Biochemist: The target is a DUF3297 family protein from Brevundimonas, possibly just one domain of it: MSDTPPDRLSVDPDSPFHDAEVLQRDVGVRFKGEDKTNVEEYCVSEGWVRLAVGKGVDRRGKALTVKLQGPVEPYFRNG

The starting design is a 90-residue minibinder: SNPHYMSRRGLLRVAAQYLEQAIEEARAGKSKRKYRRRFRKALRWLRRISSGISRRELREVFRDVGRLVKKYRLKDLEELLKDAADDVFQ

Here is the predicted structure of the unmutated complex.
């Protein structure tokens, strides 16, 4: 219940790091000490987030993202 | 306040996938209890995330799923979808 989100998590259903049950819990992502929005994927151990940029998609229909390096702290917002 | 964390567009894609999976289970003759439960769960999730998603993207999902439930004559799922659309597009 009061556990920590996984080390790596993606909203992309084709990703091996996709986890629908975790995603249904309200997951927040703090990056460089600030809450970030539109997070498509993060990895704590590698220290990055991927943020969706606009509403654009690539050739395969996946969200366009930018990858930012830095400290990542995911958490369950409902505690 | 609205959650702004994991991408709501990504969560919309997940919800759409679950709705389509339930339709496929219905087409394959799976238990009505099982595919209805999956469909309702996906609709509940869709309602929860809808406030952070554009109405155009929401309409596209409802239209695409609606076309499938009508095509395969899944009246029970069509009624569930209509109720969800009424809630989302109020």
């Amino acid at each position: 219940m009061s556990d920590t989100p996984p080390d790596r998590l993606s909203v992309d259903p084709d990703s091996p790091f996709h986890d629908a049950e975790v995603l249904q819990r309200d997951v927040g992502v703090r990056f460089k000490g600030e809450d970030k929005t539109n997070v498509e994927e993060y990895c704590v151990s590698e220290g990055w987030v991927r943020l969706a940029v606009g509403k654009g998609v690539d050739r395969r229909g996946k969200a366009l993202t930018v990858k930012l390096q830095g400290p990542v702290e995911p958490y369950f917002r409902n505690g | 306040s609205n959650p702004h964390y994991m991408s709501r567009r990504g969560l919309l894609r997940v919800a759409a996938q679950y709705l389509e999976q339930a339709i496929e289970e219905a087409r394959a003759g799976k238990s009505k209890r099982k595919y209805r439960r999956r469909f309702r769960k996906a609709l509940r999730w869709l309602r929860r995330i809808s406030s952070g998603i554009s109405r155009r993207e929401l309409r596209e999902v409802f239209r695409d799923v609606g076309r499938l439930v009508k095509k395969y004559r899944l009246k029970d799922l069509e009624e569930l979808l209509k109720d969800a659309a009424d809630d989302v597009f109020q």

Structural biologist: All structures and binding outcomes here are computed predictions, untested by experiment.

Biochemist: What does H4Y do in the binder's N-terminal loop?

Structural biologist: Predicted binding is about the same, so H4 stays. The tyrosine rests against target D35 and T37, but the starting design has no reliable placement to compare with.

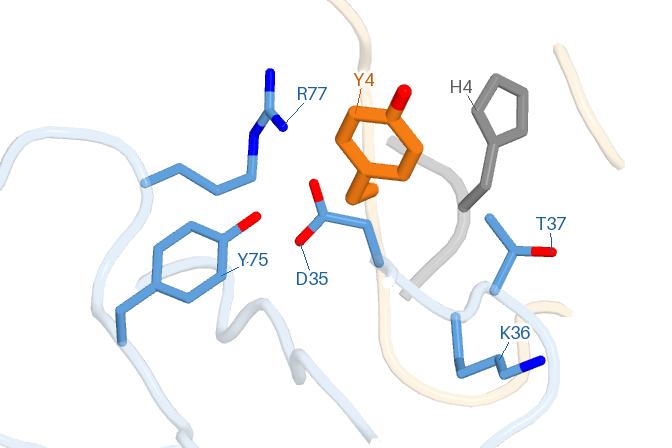
H4Y near target D35, K36, T37 and R77, with the old side chain gray, the new one orange and target residues blue. Each close-up shows one of several predicted models, with close polar atoms joined by dashes; the description keeps to bonds found in a majority of the models.

Biochemist: And Q17H, in the first helix?

Structural biologist: It is predicted to boost binding and is carried forward. The binder now takes a defined position, with its histidine against target P13. A flat ring plausibly suits proline better than a flexible glutamine does.

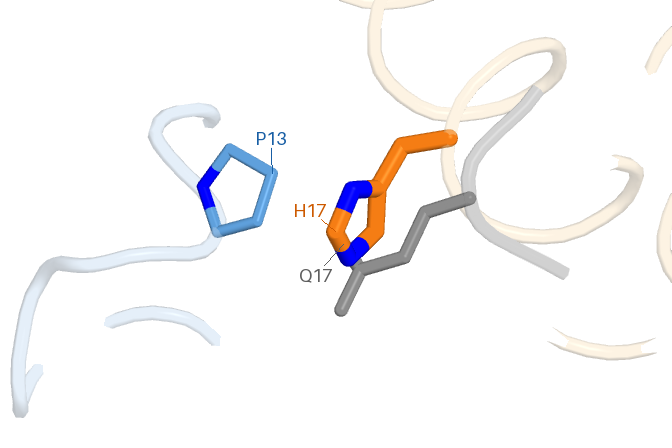
Q17H beside target P13.

Biochemist: What about P3Y, in the N-terminal loop?

Structural biologist: No real change is predicted, and P3 stays. Proline only grazes target R77, while tyrosine lies against it, apparently to little benefit.

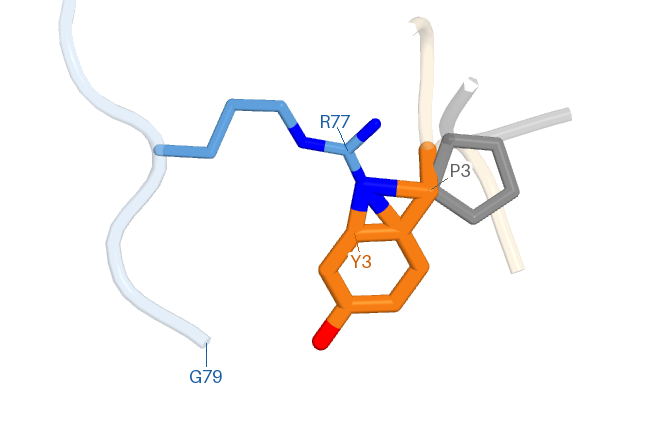
P3Y with target R77 and G79.

Biochemist: How does Y5S+M6F fare in the same loop?

Structural biologist: Predicted binding holds level, so the pair is not adopted. Y5 leans on target G28, D35 and R77, whereas serine hydrogen-bonds to R77 and the backbone of V29, K36, N38 and V39. Phenylalanine adds target L9, V29 and E40 to methionine's largely hydrophobic neighbors, but a backbone bond to V27 goes. These contacts don't explain the flat result.

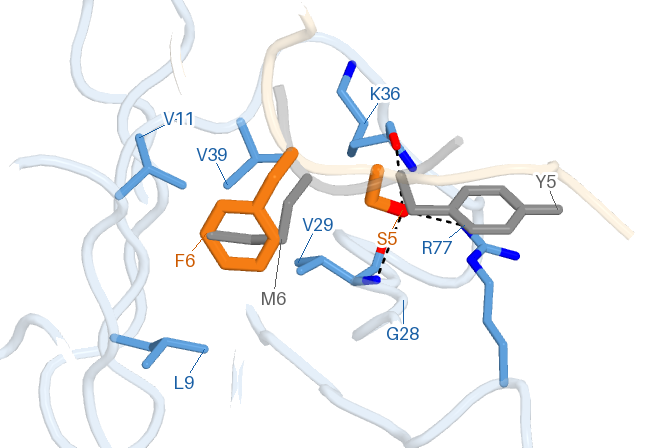
Y5S+M6F among target L9, V11, G28, V29, K36, V39 and R77.

Biochemist: And H4D+Y5M+W45Y, which reaches into the second helix?

Structural biologist: That is a predicted loss, and it is dropped. Previously H4 brushed target T37, Y5 met G28, D35 and R77, and W45 covered L23 and Q24. The variant cannot be placed reliably, and no single substitution can be blamed.

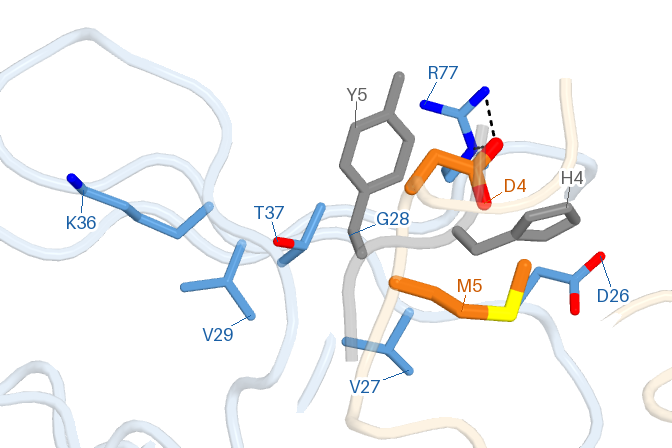
H4D and Y5M near target D26, V27, G28, V29 and R77.

Biochemist: What happens with M6F+V14A?

Structural biologist: A predicted gain, and both are kept. F6 sits among target L9, L23, V27, V29, V39 and Y42, a hydrophobic pocket that should suit an aromatic ring. In the first helix, valine pressed on target V11 and H18, while alanine only skims them and P13. Either substitution could be responsible.

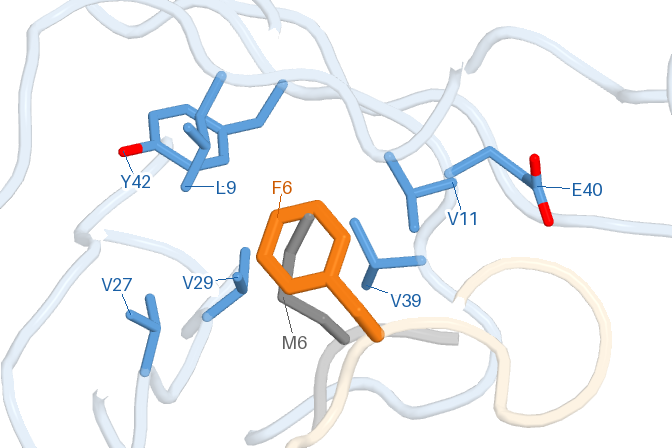
M6F among target L9, V11, V27, V29, V39, E40 and Y42.

Biochemist: What about W45F?

Structural biologist: It is predicted to boost binding and joins the best design so far. Phenylalanine keeps tryptophan's contacts with target L23 and Q24 and adds A20, while binder L11 also reaches L23. The smaller ring may let the helices settle closer to the target.

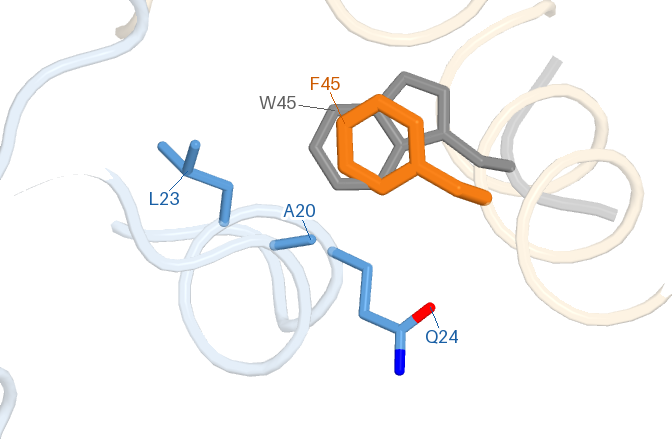
W45F against target A20, L23 and Q24.

Biochemist: And S7L+Y18R+F45Y?

Structural biologist: A large predicted loss, so it is set aside. S7 hydrogen-bonded to target E40, binder Y18 to target H18, and F45 covered target A20, L23 and Q24. With all three changed, no dependable binding arrangement emerges, and their effects can't be separated.

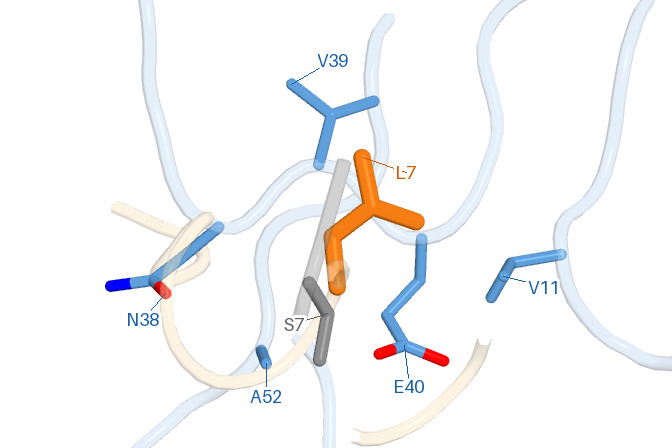
S7L, laid onto the earlier design's pose, near target N38, V39, E40 and A52.

Biochemist: What does R13V do in the first helix?

Structural biologist: It is predicted to diminish binding, so R13 stays. Arginine only brushes target E40, V57, G61 and A63, but valine makes no lasting contact, and binder R9 leaves target K55. Perhaps arginine's charge complements E40, or branched valine suits the helix less well.

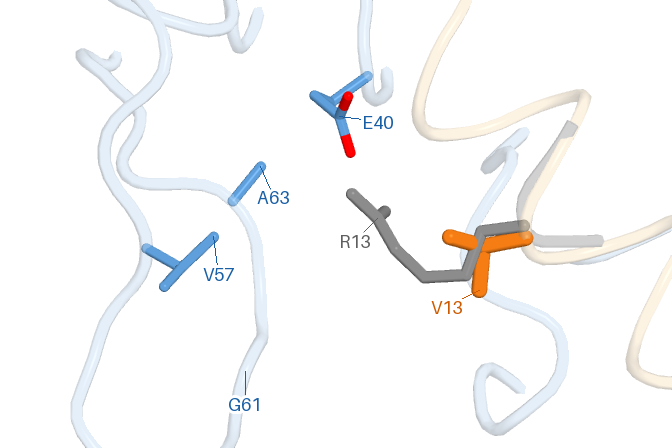
R13V with target E40, V57, G61 and A63.

Biochemist: And R9A+L11M+Y18L, along that helix?

Structural biologist: Predicted binding falls sharply, and none is kept. Alanine gives up R9's contact with target K55, and methionine only grazes target V11 and L23, where leucine fitted closely. L18 retains target A20 but loses tyrosine's hydrogen bond to target H18. The helix seems to loosen all along, outweighing any relief from separating the like charges of R9 and K55.

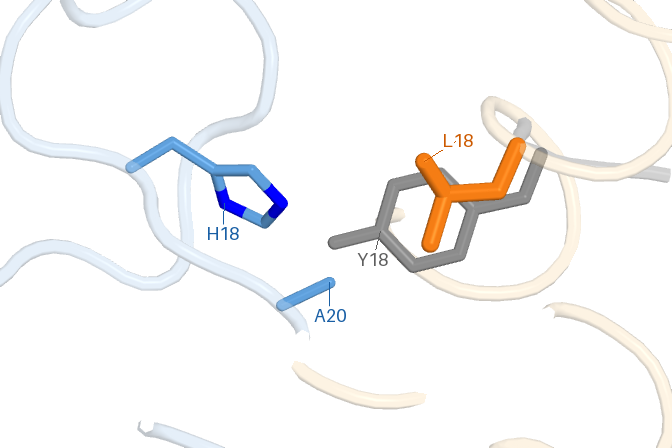
Y18L with target H18 and A20.

Biochemist: What about Y5S alone?

Structural biologist: This is a predicted gain and is carried forward. Tyrosine's contacts with target D35 give way to hydrogen bonds with the backbone of V27, V29 and K36, while those with N38 and V39 persist. Binder H4 also bonds to the backbone of target L23, R25 and V27. A small side chain probably lets the loop lie snugly along the target's strands. The earlier tie with Y5S+M6F suggests that the benefit depends on the surrounding sequence.

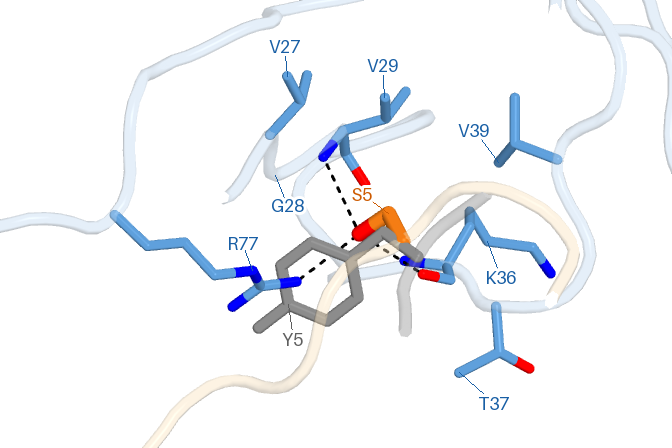
Y5S among target V27, G28, V29, K36, V39 and R77.

Biochemist: How does H4Y fare in this setting?

Structural biologist: Again predicted binding is essentially unchanged, and H4 remains. Tyrosine forfeits histidine's bonds to the target backbone and only skims target K36, T37 and R77. New contacts from binder Y18, K41 and R48 to target Q24 may compensate.

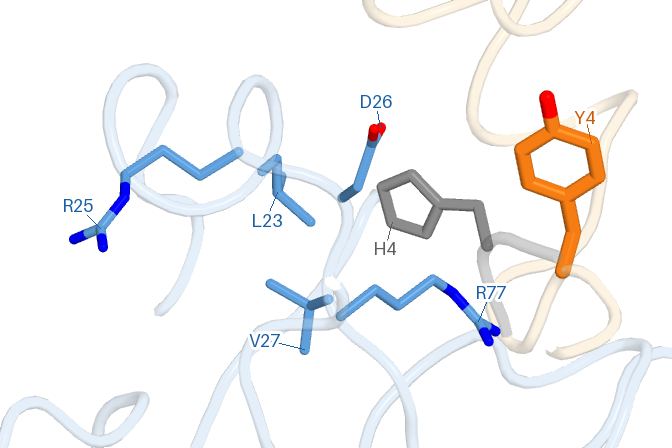
H4Y with target L23, R25, D26, V27 and R77.

Biochemist: And S5R?

Structural biologist: It is predicted to diminish binding, so serine stays. Arginine loses most of serine's hydrogen bonds and brings positive charge close to target R77, while binder H4 lets go of target L23 and R25. Both bulk and repulsion may contribute.

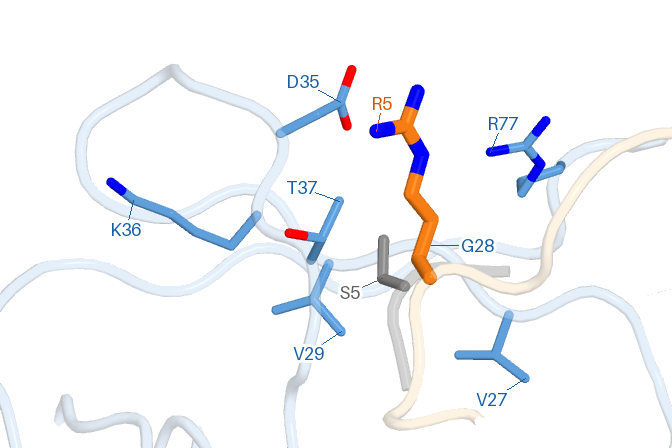
S5R near target V27, G28, V29, D35 and R77.

Biochemist: What about S7H, further along the loop?

Structural biologist: The prediction is a draw, and S7 is retained. Histidine loses the hydrogen bond to target E40 but meets A52 and preserves the backbone bond to V39. That main-chain pairing may matter more than the side chain.

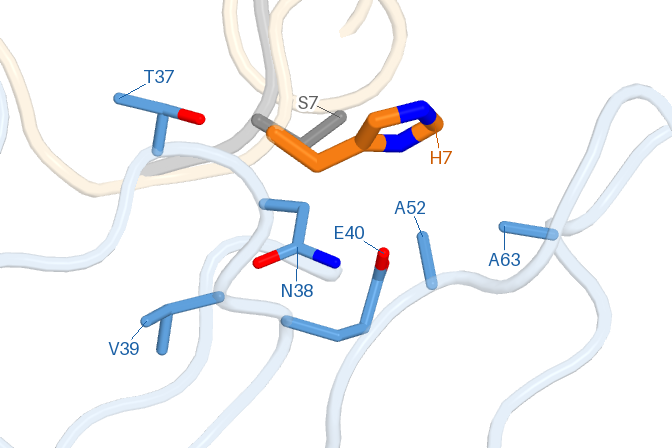
S7H near target N38, V39, E40 and A52.

Biochemist: What comes of P3S+R36V+I53A?

Structural biologist: A predicted gain, and all three are kept. Serine preserves proline's backbone bond to target R77 and adds contact with D26. Binder positions 36, in the second helix, and 53, in a loop, have no persistent target contact before or after. Serine is the visible interface change, but the others could act through the binder's fold.

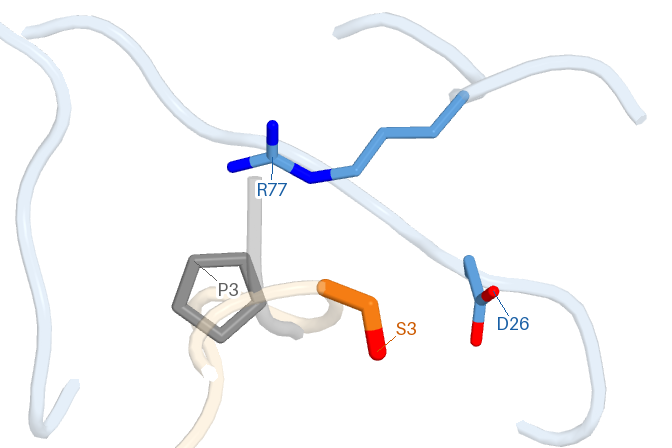
P3S with target D26 and R77.

Biochemist: And A14E?

Structural biologist: It is predicted to diminish binding greatly and is discarded. Alanine lightly touches target V11, P13 and H18. Glutamate gains a hydrogen bond to that histidine, but binder Y18 loses its own, and binder L11 and H17 part from target V11 and P13. The longer, charged side chain seems to push the helix away.

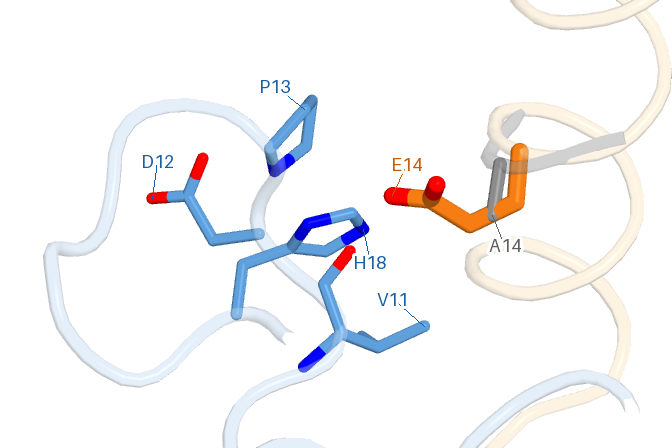
A14E near target V11, D12, P13 and H18.

Biochemist: What does F45I do?

Structural biologist: It brings a large predicted loss, so F45 stays. Isoleucine still touches target Q24 but misses L23. Hydrophobicity alone appears insufficient without the reach of a ring.

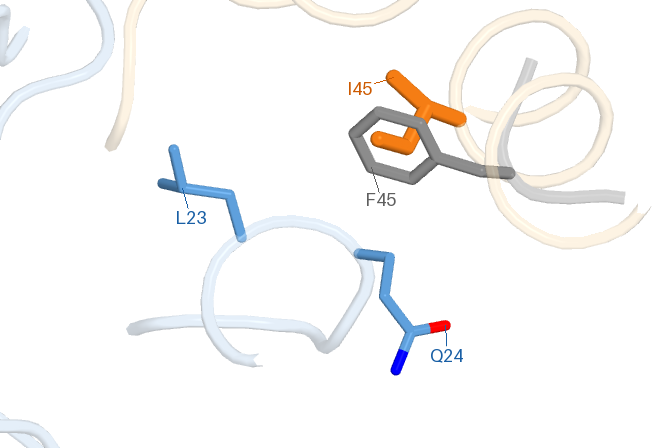
F45I with target L23 and Q24.

Biochemist: And S5Y+F45Y?

Structural biologist: Predicted binding drops steeply, and the pair is rejected. Y5 returns to target D35 and R77, giving up serine's bonds to V27, V29 and K36. Y45 touches target A20 and Q24 but not L23. Undoing Y5S probably costs something, and the hydroxyl at 45 may too, though it is never tried alone.

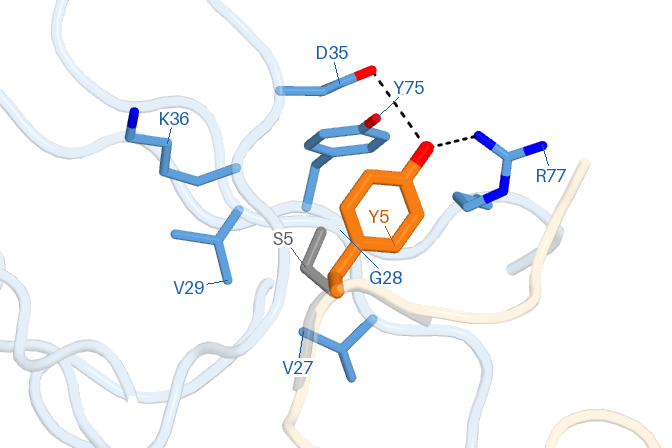
S5Y near target V27, G28, V29, D35, K36 and R77.

Biochemist: What about S3N+A14K?

Structural biologist: A large predicted loss, and neither is kept. S3 met target D26 and R77, and A14 lay close to target V11, P13 and H18, but the variant has no trustworthy placement. Lysine may crowd the helix as glutamate seemed to, although asparagine could contribute.

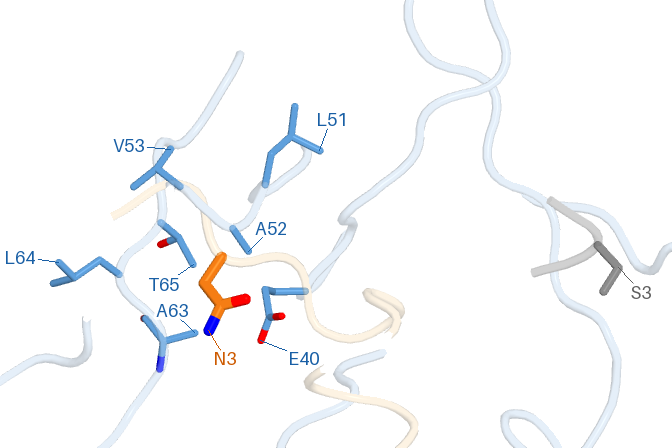
S3N, laid onto the earlier design's pose, with target E40, L51, A52, V53 and A63.

Biochemist: Which design is best overall?

Structural biologist: The one carrying P3S+Y5S+M6F+V14A+Q17H+R36V+W45F+I53A, which has a confidently modelled interface and is predicted to bind far better than the start.

Its sequence is: SNSHSFSRRGLLRAAAHYLEQAIEEARAGKSKRKYVRRFRKALRFLRRISSGASRRELREVFRDVGRLVKKYRLKDLEELLKDAADDVFQ

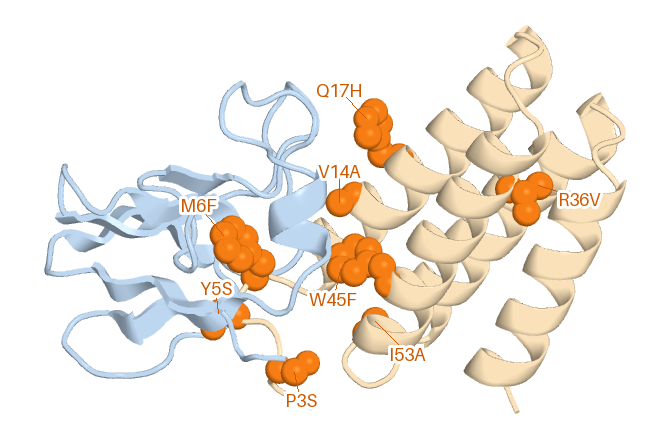
The final complex, with the target pale blue, the binder pale orange and side chains that differ from the start as orange spheres.

Biochemist: So what does this target want from a binder?

Structural biologist: The predictions favor a loop that pairs with the target's backbone around V27, N38 and V39, with a small serine at binder position 5 and phenylalanine at 6 filling the neighboring hydrophobic pocket. Positions 3, 4 and 7 tolerate some variation.

On the first helix, they favor leucine at 11 against target V11, arginine at 13, a small residue at 14, histidine at 17 on target P13, and tyrosine at 18 bonding to target H18, though the evidence for 11 and 18 comes only from combined substitutions. On the second, phenylalanine at 45 fares best over target L23 and Q24. Binder K41 and R48 form salt bridges with target E21 and D26, but their value is untested.

The predictions argue against bulk or positive charge at 5, long charged side chains at 14, valine at 13, and isoleucine or possibly tyrosine at 45.